# Shaping an antibody against a DUF4440 domain-containing protein

The target is a DUF4440 domain-containing protein, or possibly one domain of it.

Target sequence: MTALSKADVIRNLFAAYLAEDRDAVEGIFAEDFRFTSPFDDRLDKATYFERCWRGSDWIAQHKLERIVIDGDTAIVTYRCVATDGKSFRNTEIMAFDGERIAAIEVYFGAAYRDGEFVPLPAG

The site includes a helix bearing Arg11 and Leu18, a strand running from Ala60 to Ile67, and a loop carrying Thr83 and Asp84.

Starting antibody Fv: VH: QVQLVQSGAEVKKPGASVKVSCKAFGYTNKKYLIHWVRQAPGQGLEWVGWIIWNSGVTNYAQKFQGRVTMTRDTSISTAYMELSRLRSDDTAVYYCARLSPVQAPLDIWGQGTMVTVSS VL: DIQMTQSPSSVSASVGDRVTIACRASESVGEVLNWYQQRPGKAPQLLIYAIDALHSGVPSRFSGSGSGTDFTLTINSLQPEDFATYYCQQDFSDPLTFGGGTKLEIK

Folding the sequences together gives this model.
Amino acid sequence: MTALSKADVIRNLFAAYLAEDRDAVEGIFAEDFRFTSPFDDRLDKATYFERCWRGSDWIAQHKLERIVIDGDTAIVTYRCVATDGKSFRNTEIMAFDGERIAAIEVYFGAAYRDGEFVPLPAG
Amino acid sequence: QVQLVQSGAEVKKPGASVKVSCKAFGYTNKKYLIHWVRQAPGQGLEWVGWIIWNSGVTNYAQKFQGRVTMTRDTSISTAYMELSRLRSDDTAVYYCARLSPVQAPLDIWGQGTMVTVSS
Amino acid sequence: DIQMTQSPSSVSASVGDRVTIACRASESVGEVLNWYQQRPGKAPQLLIYAIDALHSGVPSRFSGSGSGTDFTLTINSLQPEDFATYYCQQDFSDPLTFGGGTKLEIK
């Protein structure tokens, strides 16, 4: 059995998000995991799952567009298709501690439907 | 293990409609897209469209706009693709495909449904 | 639309050969580049995703490479079960598009 690469860990994370598999997602995060986004400043793991996890239930698909690995840092750009049909791109910067993700910092892109700008939902 | 099983072959005349079903077996997450892809005899793969399972929102290839309708019945885990105003160049095998919860992209395909359009 | 062009359209090879199949996108597709294998009379099967990631159960003689617009599928030490048609596919931008296919035939 081959050890997972950082890229494989990232692919598994996004698959687990899409499947709404909270236990799988939590298992990928380090114990001292921190989450940052435009709305959230260094949330700990417990607070992340309390506040942010329910936001993932509106996403129907992730399409990973680029994964750049630089040592213990990864940069991931992906396109989301929301359950209501909106499409948008995000970039996430991830810090690894071994095979676990110790931090995620999210940058949101604008949302579009049929090529027209729409407001991005909160969270 | 998730499996997609499609309805049987259809023979249709030009101008008719066909409705192909795609039933999922095994537990699957309610948030996924079902893609439809067709293949004319001896030809390559052509994307027809997708439907978001839980919302029913669709996206069709421009070539099929106005002739294709994709639906699903969540109570029996079945997706449908209906193609109207059939013509002979719609003769193809029609496939449904979906994402695995663990892996993307299209890693589970139905066995295909042959639709023959002839006079 | 992003057009996917495969070359060659067919190739004849012998068991044990090394085969390469090229795929070119009309514009950058990032890493959203997948390969499918289709045996005669069967549905396509996912072979490689994200340029170079092998799908579960795919033998290590298959590999993918490339970036941007130019991608390659390589089969090392061709086996009898590898005689099939191979398709590249992008989903970086709507609509989802496939290459025209490369038929790998026994010599």

Numbering is sequential along each chain, and residues without a heavy-chain or light-chain label belong to the target. All structures are computed, and every outcome comes from comparing predicted interfaces rather than from measurement.

## Variant 1

Problem: What happens with lysine in place of heavy-chain Leu33 and threonine in place of light-chain Asp94?

Solution: The variant is predicted to bind worse. The leucine lies against Ala60 and Gln61, and the aspartate forms a salt bridge with Lys63. Losing either interaction could matter, but the new pose is uncertain.

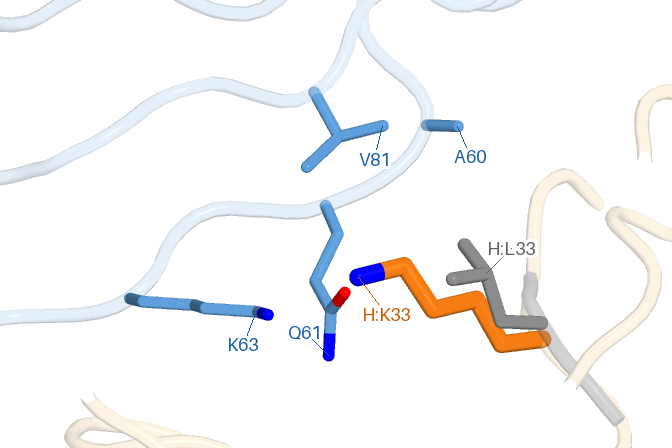
Lysine (orange) in place of heavy-chain Leu33 (gray), overlaid on the earlier pose, with target Ala60, Gln61, Lys63 and Val81 (blue). In every panel, a dashed line is a polar contact in that particular model; some don't hold up in repeat predictions, and the text doesn't count them.

## Variant 2

Problem: What about serine in place of heavy-chain Ile52, glutamine in place of heavy-chain Ser55 and valine in place of light-chain Ser93?

Solution: Predicted binding is worse. No reliable pose emerges, but the substitutions may disturb the isoleucine's packing against Ala60 and Thr83, or the heavy-chain serine's hydrogen bond to the Thr83 backbone.

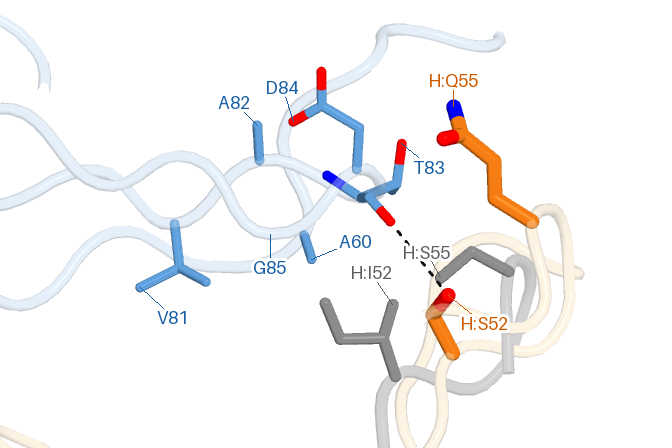
Serine and glutamine in place of heavy-chain Ile52 and Ser55, near target Ala60 and Thr83.

## Variant 3

Problem: How do serine in place of heavy-chain Asn29 and threonine in place of heavy-chain Lys30 fare?

Solution: Predicted binding is about the same, so the starting design stays. The pose is uncertain, but there seems little to lose: the asparagine only grazes Leu18, and the lysine has no consistent contact.

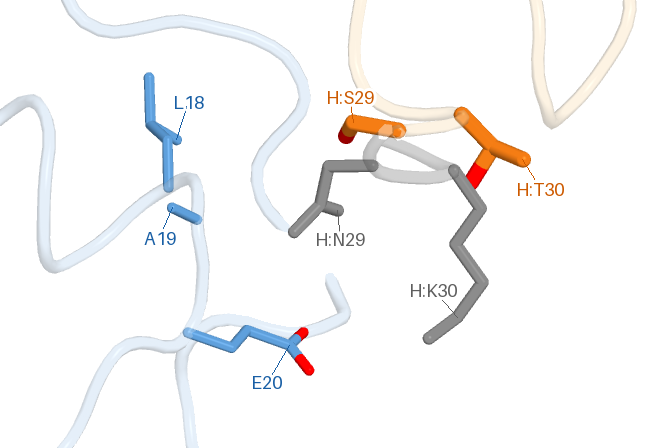
Serine and threonine in place of heavy-chain Asn29 and Lys30, near target Leu18, Ala19 and Glu20.

## Variant 4

Problem: What follows from phenylalanine in place of heavy-chain Leu33 and aspartate in place of light-chain Glu31?

Solution: This variant is predicted to bind better and becomes the working design. The larger ring reaches Val81 as well as Ala60 and Gln61. The shorter acid keeps its backbone bond to Glu65 and adds a hydrogen bond to the Ile67 backbone. Either may help, although heavy-chain Lys31 loses some contacts.

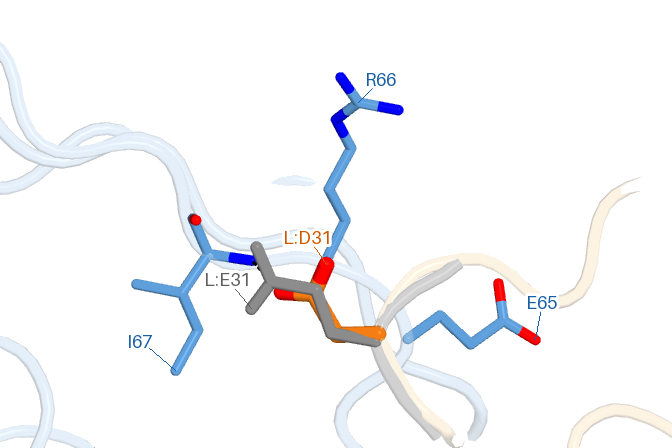
Aspartate in place of light-chain Glu31, beside target Glu65, Arg66 and Ile67.

## Variant 5

Problem: What about isoleucine in place of heavy-chain Leu99 and asparagine in place of light-chain Asp31?

Solution: Predicted binding is far worse, with no dependable pose. The leucine merely brushes Gln61, whereas the aspartate engages Glu65, Arg66 and Ile67, making its neutral replacement the likelier cause.

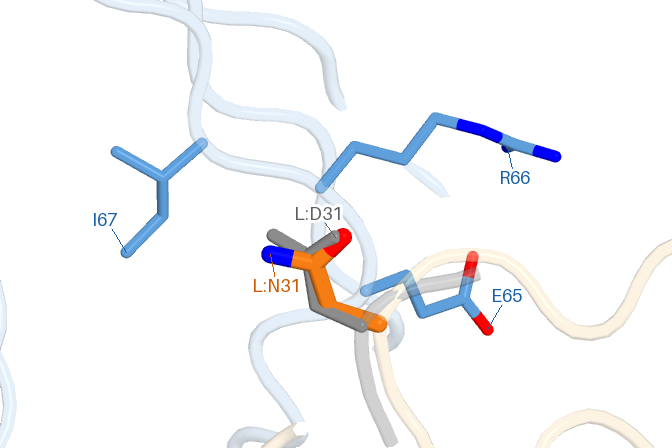
Asparagine in place of light-chain Asp31, beside target Glu65, Arg66 and Ile67.

## Variant 6

Problem: What if isoleucine in place of heavy-chain Leu99 comes with asparagine in place of light-chain Asp91?

Solution: Predicted binding hardly changes, and neither substitution is kept. A salt bridge to Lys63 disappears, the backbone's hydrogen bond to it survives, and heavy-chain Val102 gains a backbone bond with Leu64. Isoleucine seems tolerated, further implicating light-chain Asn31 in the previous variant.

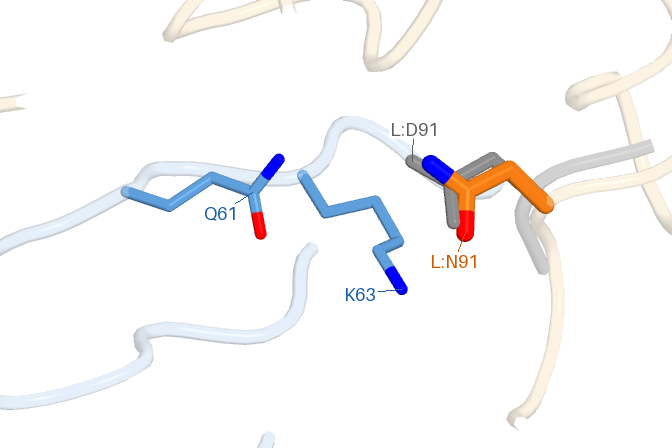
Asparagine in place of light-chain Asp91, near target Gln61 and Lys63.

## Variant 7

Problem: How do valine in place of heavy-chain Asn54 and glycine in place of light-chain Asp91 fare?

Solution: The variant is predicted to bind better, and both carry forward. Valine keeps the contact with Thr83, perhaps suiting its methyl group. Glycine bonds to Lys63 through its backbone, again suggesting that this salt bridge is dispensable. Heavy-chain Lys31 also regains a hydrogen bond to the Ser56 backbone.

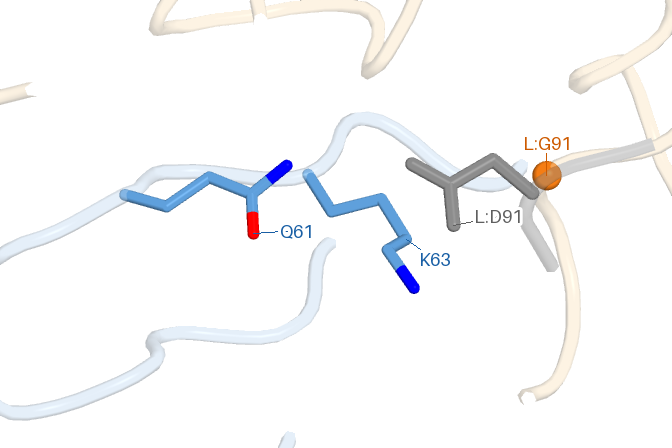
Glycine in place of light-chain Asp91, near target Gln61 and Lys63.

## Variant 8

Problem: What comes of asparagine in place of heavy-chain Leu99, serine in place of heavy-chain Gln103 and asparagine in place of light-chain Gly30?

Solution: Predicted binding is similar, so the working design stands. The light-chain asparagine's new hydrogen bond to Arg66 may offset looser packing against Arg11 and Leu64, and the loss of heavy-chain Lys31's bonds to Leu18 and Glu20.

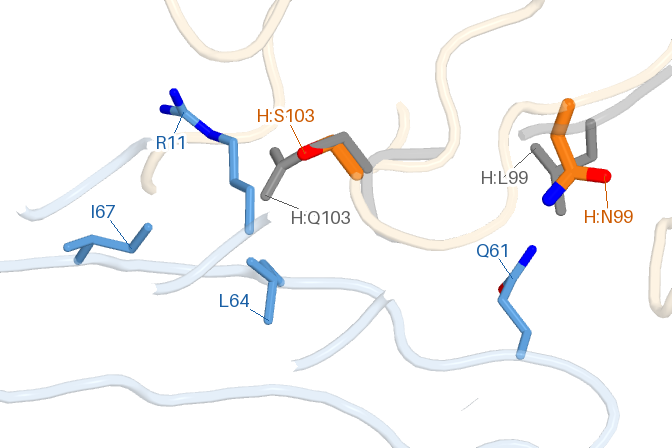
Serine and asparagine in place of heavy-chain Gln103 and Leu99, near target Arg11, Gln61 and Leu64.

## Variant 9

Problem: What about tyrosine in place of heavy-chain Asn29, glutamate in place of heavy-chain Lys31 and alanine in place of heavy-chain Val102?

Solution: This combination is predicted to bind far worse. Without a trustworthy pose, explanations are tentative. Glutamate could turn the salt bridge with Glu20 into repulsion, and alanine would cover less of the hydrophobic patch of Phe14, Ala15 and Leu64.

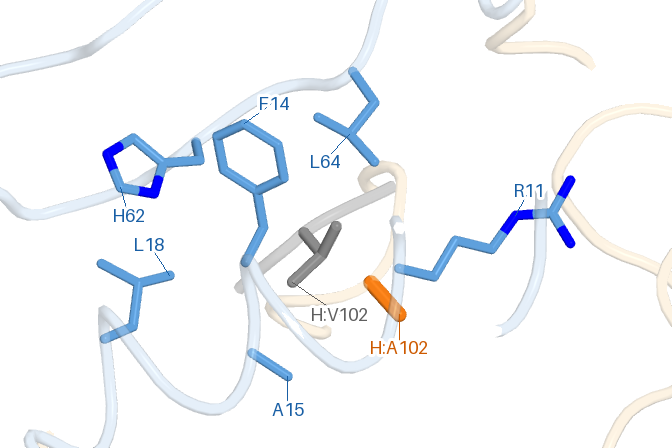
Alanine in place of heavy-chain Val102, overlaid on the earlier pose, near target Phe14, Ala15 and Leu64.

## Variant 10

Problem: What happens with phenylalanine in place of heavy-chain Pro101 and lysine in place of light-chain Tyr49?

Solution: Far worse binding is predicted, and the pose is unresolved. Proline rests against Leu18 and may hold its loop in shape for backbone pairing with His62. The lysine could also bring an unwelcome positive charge near Arg11.

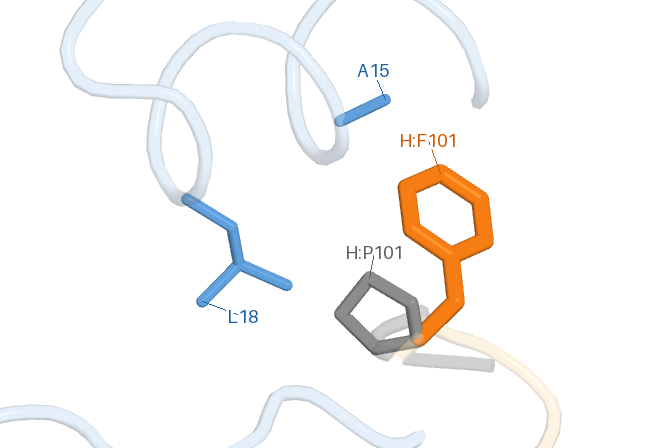
Phenylalanine in place of heavy-chain Pro101, near target Ala15 and Leu18.

## Variant 11

Problem: How do phenylalanine in place of heavy-chain Asn29, threonine in place of heavy-chain Gln103 and serine in place of light-chain Asp52 fare?

Solution: Predicted binding is better, and all three join the working design. The contacts do not explain why: threonine keeps Arg11 but loses Leu64, and the other two make no consistent contact.

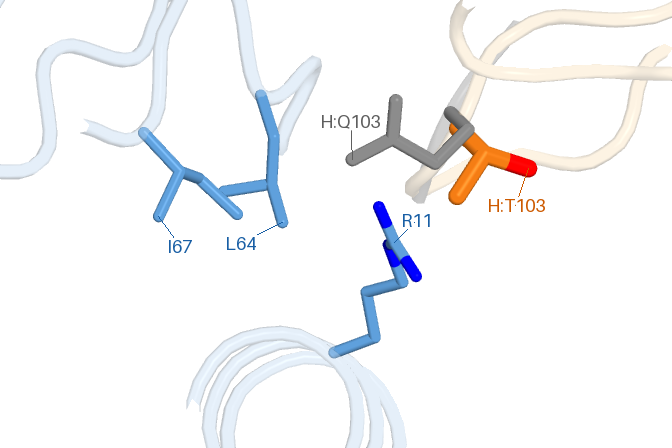
Threonine in place of heavy-chain Gln103, near target Arg11, Leu64 and Ile67.

## Variant 12

Problem: What follows from valine in place of heavy-chain Lys31 and glutamate in place of light-chain Phe92?

Solution: The variant is predicted to bind far worse and cannot be placed reliably. Valine cannot reproduce lysine's side-chain hydrogen bonding to Ser56, and glutamate would put an acid where the ring meets Glu65. Either could be responsible.

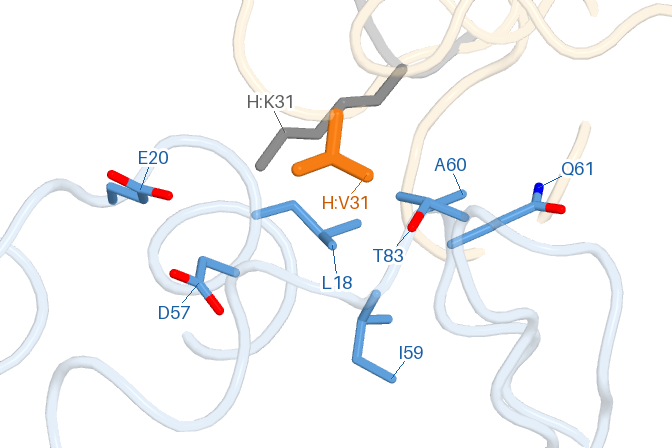
Valine in place of heavy-chain Lys31, near target Leu18, Glu20 and Asp57.

## Variant 13

Problem: What about aspartate in place of heavy-chain Ser100 and proline in place of heavy-chain Asp107?

Solution: Better binding is predicted, so both are kept. Direct contacts explain little, since the new aspartate only skims Gln61 and the proline has no stable target contact. Light-chain Tyr49 now settles against Arg11, suggesting an indirect effect through loop shape.

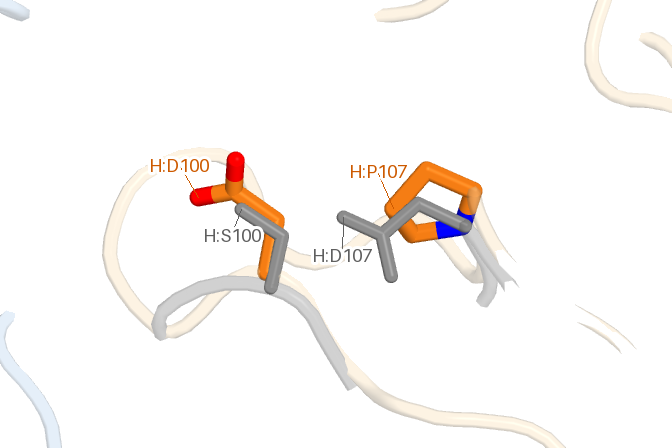
Aspartate and proline in place of heavy-chain Ser100 and Asp107, with no target residue close enough to draw.

## Variant 14

Problem: What comes of leucine in place of heavy-chain Pro101, lysine in place of light-chain Asp31 and threonine in place of light-chain Ser52?

Solution: Predicted binding is far worse, and the antibody shifts. Leucine loses the proline's contacts with Leu18, Gln61 and His62, while lysine leaves Glu65, Arg66 and Ile67 for Leu64. Disrupted backbone pairing along the target strand is a plausible cause.

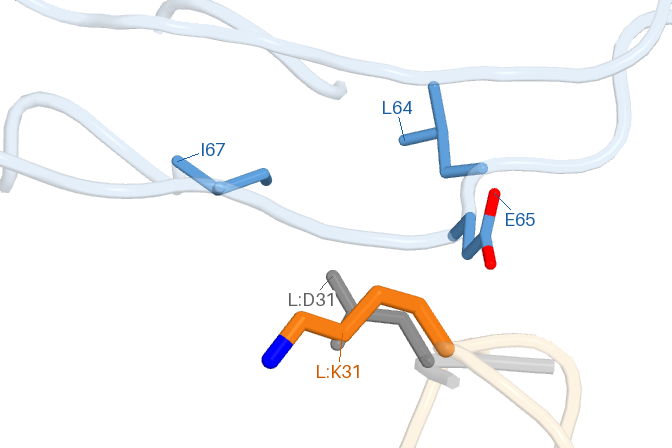
Lysine in place of light-chain Asp31, with the old binder overlaid on the new pose, near target Leu64, Glu65 and Ile67.

## Variant 15

Problem: What happens with leucine in place of heavy-chain Ile52, histidine in place of heavy-chain Ala104 and arginine in place of light-chain Gly30?

Solution: This variant is predicted to bind far worse. Leucine retains Ala60 and Thr83, and the other two add contacts, but the pose shifts and other packing against Thr83 and Asp84 is lost. Added bulk, or repulsion between the arginine and Arg66, may be responsible.

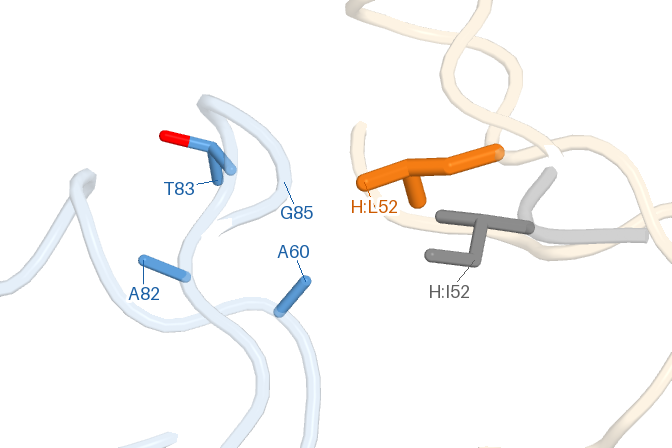
Leucine in place of heavy-chain Ile52, near target Ala60 and Thr83.

## What the target wants

The best design overall is variant 13, predicted to bind far better than the start. It carries the substitutions of variants 4, 7, 11 and 13.

Final sequence: VH: QVQLVQSGAEVKKPGASVKVSCKAFGYTFKKYFIHWVRQAPGQGLEWVGWIIWVSGVTNYAQKFQGRVTMTRDTSISTAYMELSRLRSDDTAVYYCARLDPVTAPLPIWGQGTMVTVSS VL: DIQMTQSPSSVSASVGDRVTIACRASESVGDVLNWYQQRPGKAPQLLIYAISALHSGVPSRFSGSGSGTDFTLTINSLQPEDFATYYCQQGFSDPLTFGGGTKLEIK

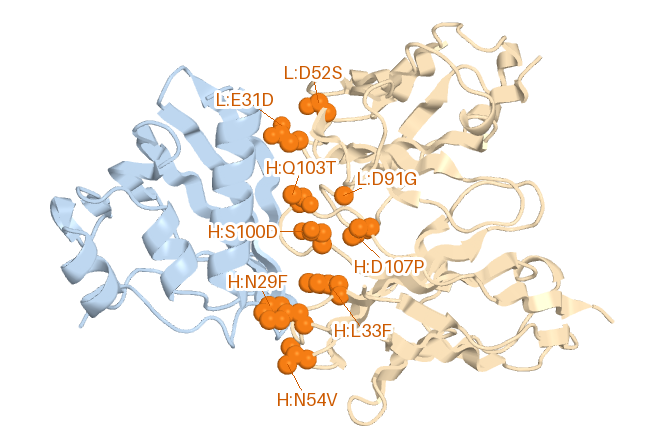
The final complex, with the target pale blue, the binder pale orange and side chains that differ from the start as orange spheres.

The predictions favor backbone pairing along the target strand: heavy-chain Pro101 with His62, heavy-chain Val102 with Leu64, and light-chain Asp31, a short acid, with Glu65. Nonpolar side chains surround this core. The proline and valine cover the helix, heavy-chain Phe33 reaches Val81, heavy-chain Ile52 and Val54 meet target Thr83, and light-chain Phe92 lies against Glu65. Heavy-chain Lys31 supplies a positive charge for Glu20 and hydrogen bonds for Ser56, while light-chain position 91 needs only its backbone to engage Lys63.

Because the substitutions come in groups, individual preferences remain inferences. With that caution, the predictions favor keeping heavy-chain Lys31, heavy-chain Pro101 and light-chain Asp31, and avoiding new like charges beside Glu20, Glu65, Arg11 or Arg66.